# Fitting a minibinder to an RNase H domain

A lone tyrosine sits on a loop, the only aromatic residue in a site rich in charged and polar side chains. It belongs to our target, an RNase H type-1 domain-containing protein from the Terrabacteria group.

The target sequence: MMGNPRLVCHVDGGARGNPGPAAIGVVFYDETAFAHSLPDGEPPTFLLSWGARIGRATNNVAEYHAVLAALDRAIEMGAKELIVRSDSELLVRQMNGQYRVKQAHLQALHQRVRNLAGRLGNVTFEHIPRSANREADRLVNAALDLVPPEAR

The starting design, a 93-residue minibinder: MSEKEKRVERLINRLENKVEIALQAEGIDPTEEEEEEFEKLVESLNGLSPEEALKALEKAKEELKKRKPGKVIDAFIDTLQSTIEAIRSILSQ

The predicted pose of the binder on its target:
């Protein structure tokens, strides 16, 4: 009778410099928040969101870490289906098998994402435009704005 | 850091991704030398102001135009040009 939740998450990762101080942003929504049957124009609500600094990284490493964080959290929440949305076209195409992952350090992160997705069982990766990823982007920038510039 | 500076930095941080998307969409594999050349270009943009980055991108584009045409070189030029246009648009706002 009771099923596990289907979840949607938006992820973003970014760095100041490339590489440089880096952060992730993750926003989880209940899938029903996107259903047209929701009464009376109630705004979609997110279940939780957070930003976190991850140290120094390239932009692509940060993007992959955001996906890892989202998958870890979805597994903890008992999700049986997860849609992961990212504004990184390269990441999404790499996760969907359309493009190769050429750099060794990204290959390791890619494999970790595939392993976590396999444990969850039903994960879909979708590309969204940046304008649809504003909250995750805001969380990244908020985390980074609190960090002083590093000496060079 | 201003909002314009953040927007330009994001474009620069994704420059390698733009070229990789263009090349993989066409099934083109650059040589190791070509990859290293573009990586060095992108590294040279780290820490530059938007105006400095724009100058560096314009210079790199003009240097690449002197090269013998080819799919990889054309992809590099196209990617630099679209990024230059995006930065100019941000700076004019």
């Amino acid at each position: 009778m009771m099923g596990n939740p289907r979840l949607v998450c938006h992820v973003d990762g970014g760095a100041r410099g490339n590489p440089g101080p880096a952060a992730i942003g993750v926003v989880f929504y209940d899938e029903t928040a996107f259903a047209h049957s929701l009464p009376d124009g109630e705004p979609p609500t997110f279940l939780l969101s957070w930003g976190a600094r991850i140290g120094r990284a390239t932009n692509n490493v940060a993007e992959y870490h955001a996906v890892l964080a989202a998958l870890d959290r979805a597994i903890e929440m008992g999700a049986k289906e997860l849609i992961v949305r990212s504004d990184s076209e390269l990441l999404v195409r790499q996760m969907n098998g359309q493009y190769r992952v050429k750099q060794a350090h990204l290959q390791a992160l890619h494999q970790r994402v595939r392993n976590l997705a396999g444990r969850l069982g039903n994960v879909t990766f979708e590309h969204i435009p940046r304008s649809a990823n504003r909250e995750a982007d805001r969380l990244v920038n908020a985390a980074l704005d609190l960090v002083p510039p590093e000496a060079r | 850091m201003s909002e314009k500076e953040k927007r330009v930095e994001r474009l620069i941080n994704r420059l390698e991704n733009k070229v990789e998307i263009a090349l993989q969409a066409e099934g083109i594999d650059p040589t190791e030398e070509e990859e290293e050349e573009f990586e060095k270009l992108v590294e040279s943009l780290n820490g530059l102001s938007p105006e400095e980055a724009l100058k560096a991108l314009e210079k790199a584009k003009e240097e690449l135009k002197k090269r013998k045409p080819g799919k990889v070189i054309d992809a590099f030029i196209d990617t630099l040009q679209s990024t230059i246009e995006a930065i100019r648009s941000i700076l004019s706002q």

That tyrosine is the target's Y99, with L90, R100 and K102 nearby. Elsewhere the target offers an acidic cluster that includes D12, D87 and D137, and a stretch of accessible backbone from A15 to P19. The binder lays its first helix across these regions.

Each trial makes one or more swaps in the best design so far and is compared with it. All structures and binding effects here are computed, and it would take experiments to confirm them.

Trial 1. E20W puts tryptophan in place of a first-helix glutamate that rests against target L90. The modelled interaction gets much weaker, and the swap is dropped. No reliable bound arrangement emerges, so the idea that the large ring lacks room remains a guess.

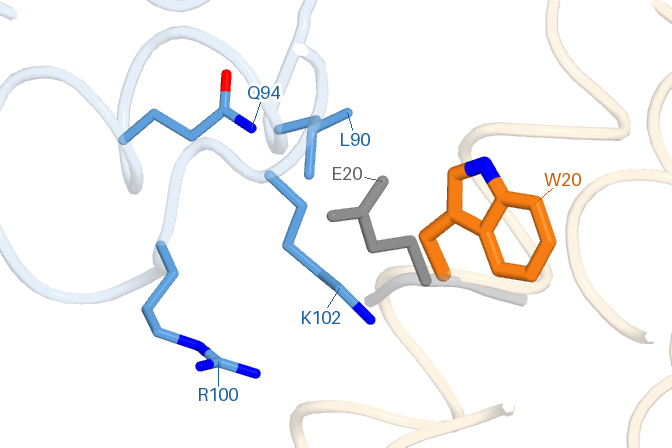
E20W, with the old side chain in gray, the new one in orange, and target L90, Q94, R100 and K102 in blue. In every panel, a dashed line is a polar contact in that particular model; the discussion ignores those that don't recur across predictions.

Trial 2. One turn along, Q24D replaces a glutamine that lies against target Y99 and hydrogen-bonds to the backbone of target R100. This is predicted to diminish binding sharply. The model cannot place the variant with confidence; aspartate, shorter and lacking an amide, may be unable to make the backbone bond.

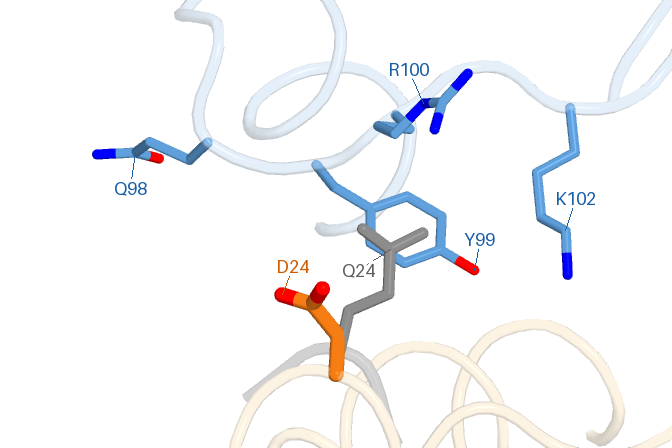
Q24D beside target Q98, Y99, R100 and K102.

Trial 3. R10N changes a first-helix arginine that forms salt bridges with target D12, D87 and D137, while lying against the target's positive R130. The swap is expected to hurt. Asparagine only grazes R130, and binder N13 loses its bond to the backbone of target G17. The acidic cluster probably favors a long, positive side chain.

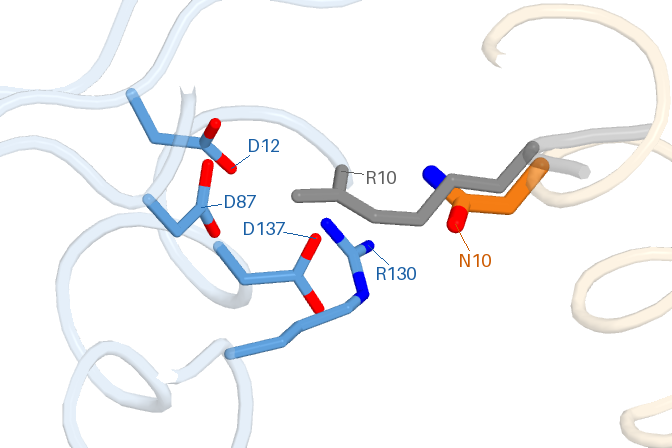
R10N among target D12, D87, R130 and D137.

Trial 4. E16Q/N17D/I21V/E43M spans the first two helices. Binder N17 hydrogen-bonds to target N60 and touches L90, while binder I21 sits against target E89, L90 and Y99. Binder E16 skims target N18, and E43 has no lasting partner. The set is predicted to stabilize the complex and is carried forward. D17 keeps the same partners, V21 lets go of E89, and Q16 and M43 make no steady contact. These contacts do not explain the gain or single out a swap.

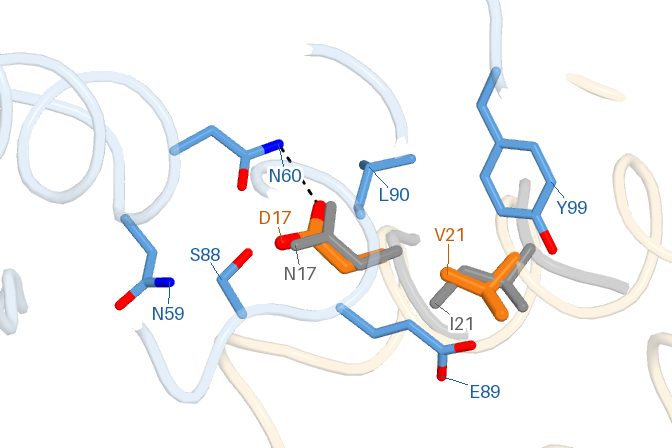
I21V and N17D facing target N59, N60, E89, L90 and Y99.

Trial 5. R10Q puts glutamine where arginine bridges the target's aspartates. By the model, this variant is less likely to bind. Glutamine reaches far enough to hydrogen-bond with target R130 and D137, but neutral bonds apparently cannot stand in for the salt bridges.

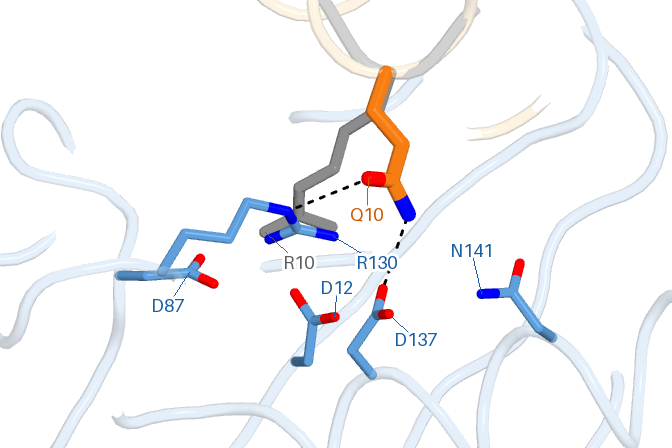
R10Q with target D12, D87, R130, D137 and N141.

Trial 6. R10A/Q24R/E35H/E39M changes the arginine at the acidic cluster, the glutamine at target Y99 and R100, and two second-helix glutamates: E35, paired with target K102, and E39, just within reach of target Q103. Predicted binding falls steeply. There is no dependable structure to inspect; removing several polar contacts together is a plausible cause, but the blame cannot be divided.

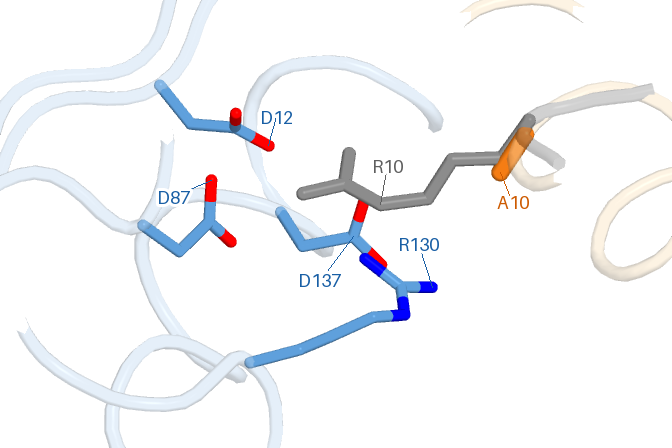
R10A, laid onto the earlier design's pose, near target D12, D87, R130 and D137.

Trial 7. Q24L offers a hydrophobic side chain where glutamine meets target Y99 and the R100 backbone. It is predicted to destabilize the complex severely. Leucine still leans on the tyrosine, but its side chain cannot hydrogen-bond. Together with Q24D, this suggests that the amide's bond to the backbone matters more than packing alone.

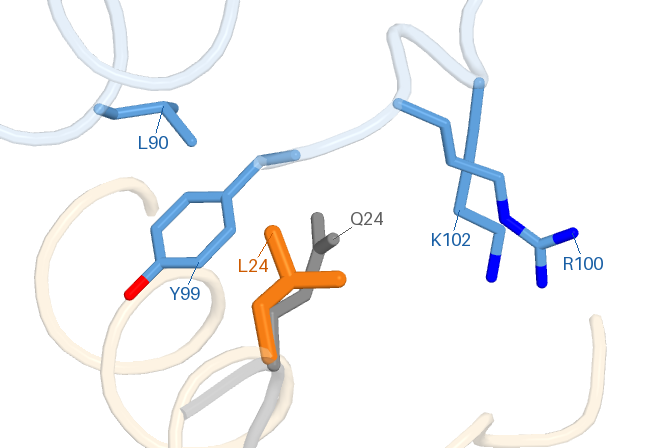
Q24L next to target L90, Y99, R100 and K102.

Trial 8. N13G removes a first-helix side chain that hydrogen-bonds to the backbone of target A15 and G17 and nestles against N18 and N59. The modelled interaction gets stronger, and the swap is kept. Glycine only brushes these residues. Binder R10 gives up target D87 but gains contact with V140 and a hydrogen bond to N141, while binder E9 loses its bond to target G17. Removing bulk may let the helix settle more comfortably.

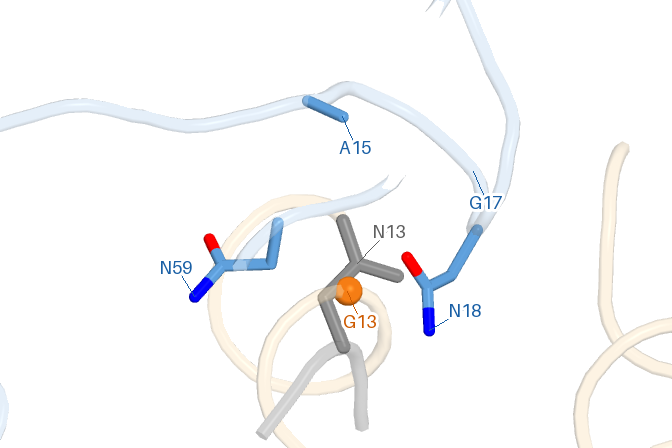
N13G opposite target A15, G17, N18 and N59.

Trial 9. K6Y/R10I/A25K/P30T replaces the lysine paired with target D145, the arginine paired with target D12 and D137, and two residues that lightly touch target Y99 and K102, respectively. The combination is expected to hurt binding. Y6 packs and hydrogen-bonds with target N141, I10 hardly reaches target R130, and K25 and T30 stay peripheral. The missing salt bridges are the likeliest cause, though no swap is isolated.

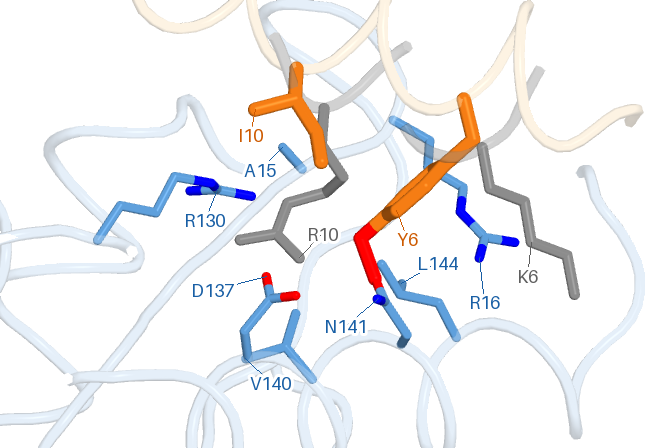
R10I and K6Y near target R16, R130, D137, V140 and N141.

Trial 10. E35K reverses the charge of the second-helix glutamate paired with target K102. The swap is predicted to diminish binding. Lysine finds no stable partner, and although binder D29 picks up a salt bridge to K102, that seems not to make up for losing the acid at 35.

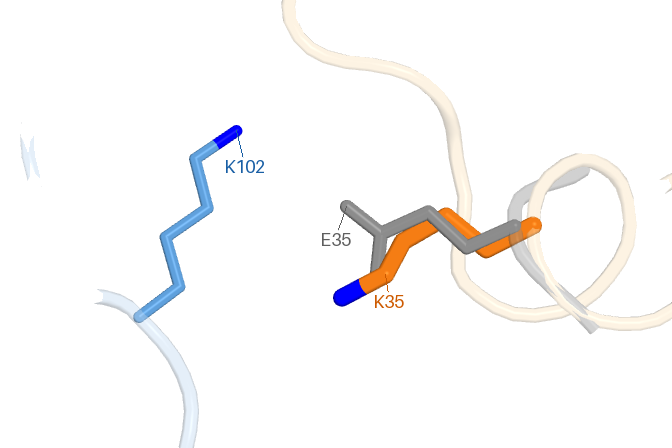
E35K alongside target K102.

Trial 11. I73L exchanges similar hydrophobic residues in the fourth helix, where isoleucine has no regular contact with the target. Predicted binding is essentially unchanged, and I73 stays. Leucine does not engage the target either, which probably explains the indifference.

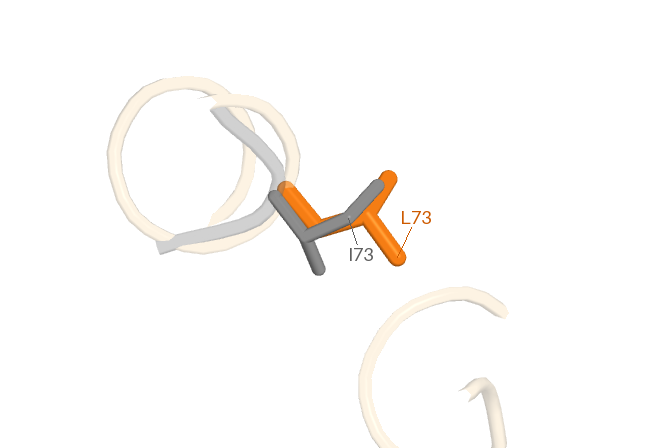
I73L, with no target residue close enough to draw.

Trial 12. V21I/A25V/E39R/V42K alters the valine against target E89, L90 and Y99, plus residues that skim target Y99, Q103 and N18, respectively. The model makes this variant far less likely to bind. I21 loses Y99, R39 has no steady partner, and V25 and K42 remain marginal. Binder Q24 also stops packing against target R100, and binder E35 parts from target K102. Added bulk or positive charge may disturb the fit along this target loop.

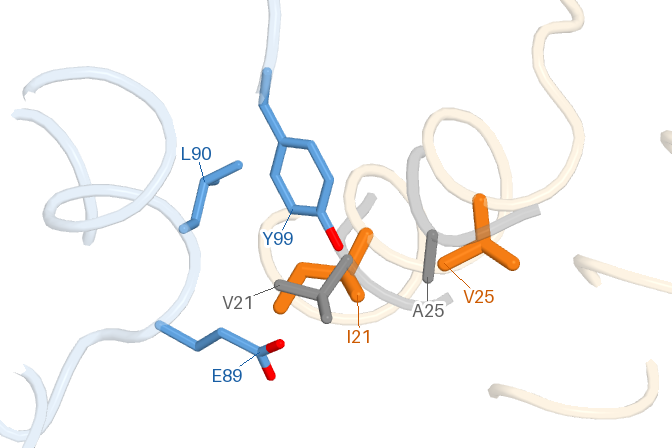
V21I and A25V by target E89, L90 and Y99.

Trial 13. D17N restores the original asparagine where aspartate now hydrogen-bonds to target N59 and rests on N60 and L90. The modelled interaction gets weaker. Asparagine retains only the L90 contact, so the carboxylate is probably the better partner for the target's asparagines. This supports N17D as a contributor in trial 4, although the surrounding sequence has since changed.

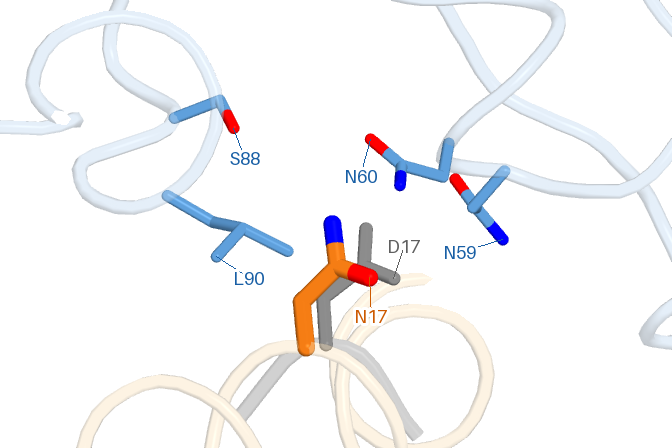
D17N with target N59, N60, S88 and L90.

Trial 14. E9A trims a first-helix glutamate that lies along target R16. The swap is predicted to boost binding and joins the best design so far. Alanine still touches R16, its backbone hydrogen-bonds to that of target G17, and binder R10 trades its contact with target V140 for one with R16. A small, helix-friendly residue may ease the approach of the two backbones.

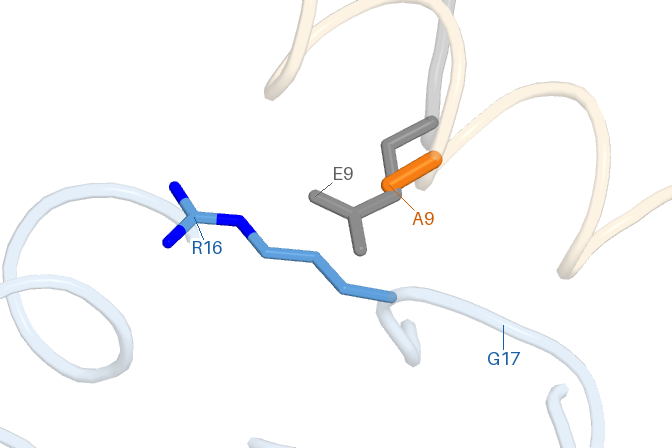
E9A against target R16 and G17.

Trial 15. A9N/E20D/D29L/V42A changes that alanine, along with E20, now touching target L90 and paired with K102; the loop residue D29, paired with target R100; and V42, at the fringe of target N18. Together they are predicted to destabilize the complex. N9 and A42 keep the old contacts, but D20 retains only L90, and L29 disengages. The lost salt bridges are plausible culprits, though neither is tested alone.

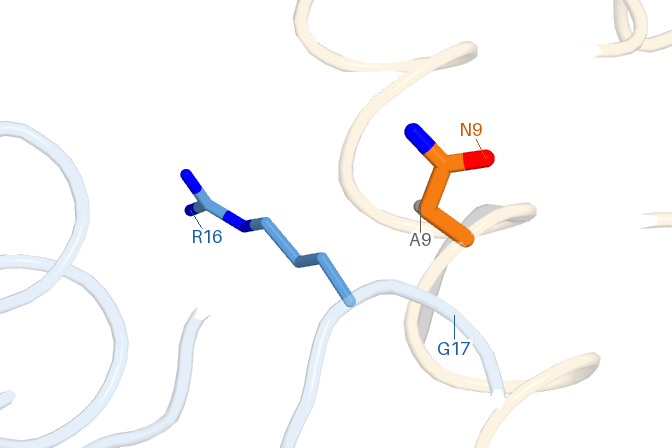
A9N beside target R16 and G17.

Trial 16. K6F puts an aromatic ring in place of the first-helix lysine that pairs with target D145 while lying against the target's like-charged R16. This is expected to hurt. Phenylalanine keeps the R16 contact but loses the salt bridge, suggesting that attraction to D145 outweighs any repulsion from R16.

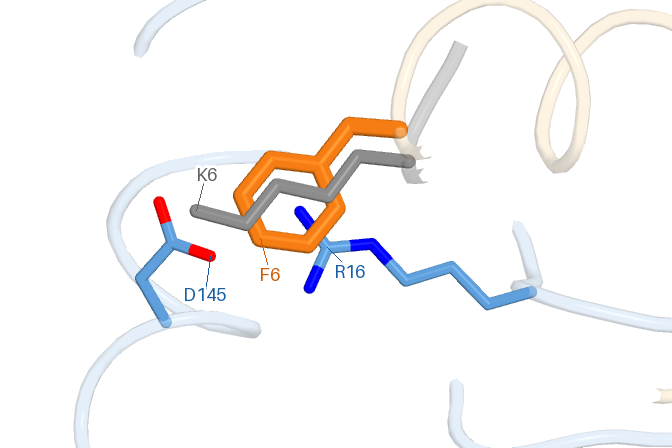
K6F with target R16 and D145.

The best design overall comes from trial 14. It carries E9A/N13G/E16Q/N17D/I21V/E43M, has a confidently modelled interface, and is predicted to bind far better than the start.

Its sequence: MSEKEKRVARLIGRLQDKVEVALQAEGIDPTEEEEEEFEKLVMSLNGLSPEEALKALEKAKEELKKRKPGKVIDAFIDTLQSTIEAIRSILSQ

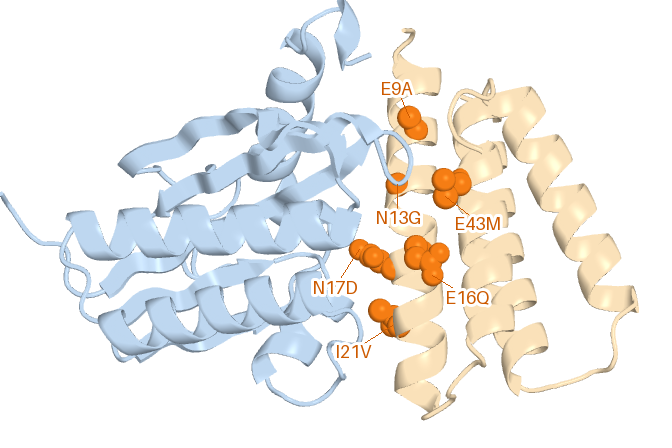
The whole final complex, with the target in pale blue, the binder in pale orange, and side chains that differ from the start as orange spheres.

So what does this target want from a binder? The predictions favor a helix with two main anchors: arginine at 10, reaching target D12 and D137, and glutamine at 24, lying on target Y99 while bonding to the R100 backbone. They favor small residues opposite target A15 to N18, namely alanine at 9 and glycine at 13, and aspartate at 17 beside target N59 and N60. Valine at 21 supplies hydrophobic contact with target L90 and Y99, though its own contribution is never isolated.

Around that core, the predictions favor complementary charges: lysine at 6 for target D145, glutamate at 35 for target K102 and, less certainly, glutamate at 20 and aspartate at 29 for target K102 and R100. They argue against tryptophan at 20, a positive charge at 35, neutral replacements at 6 or 10, and trading the amide at 24 for an acid or a purely hydrophobic side chain.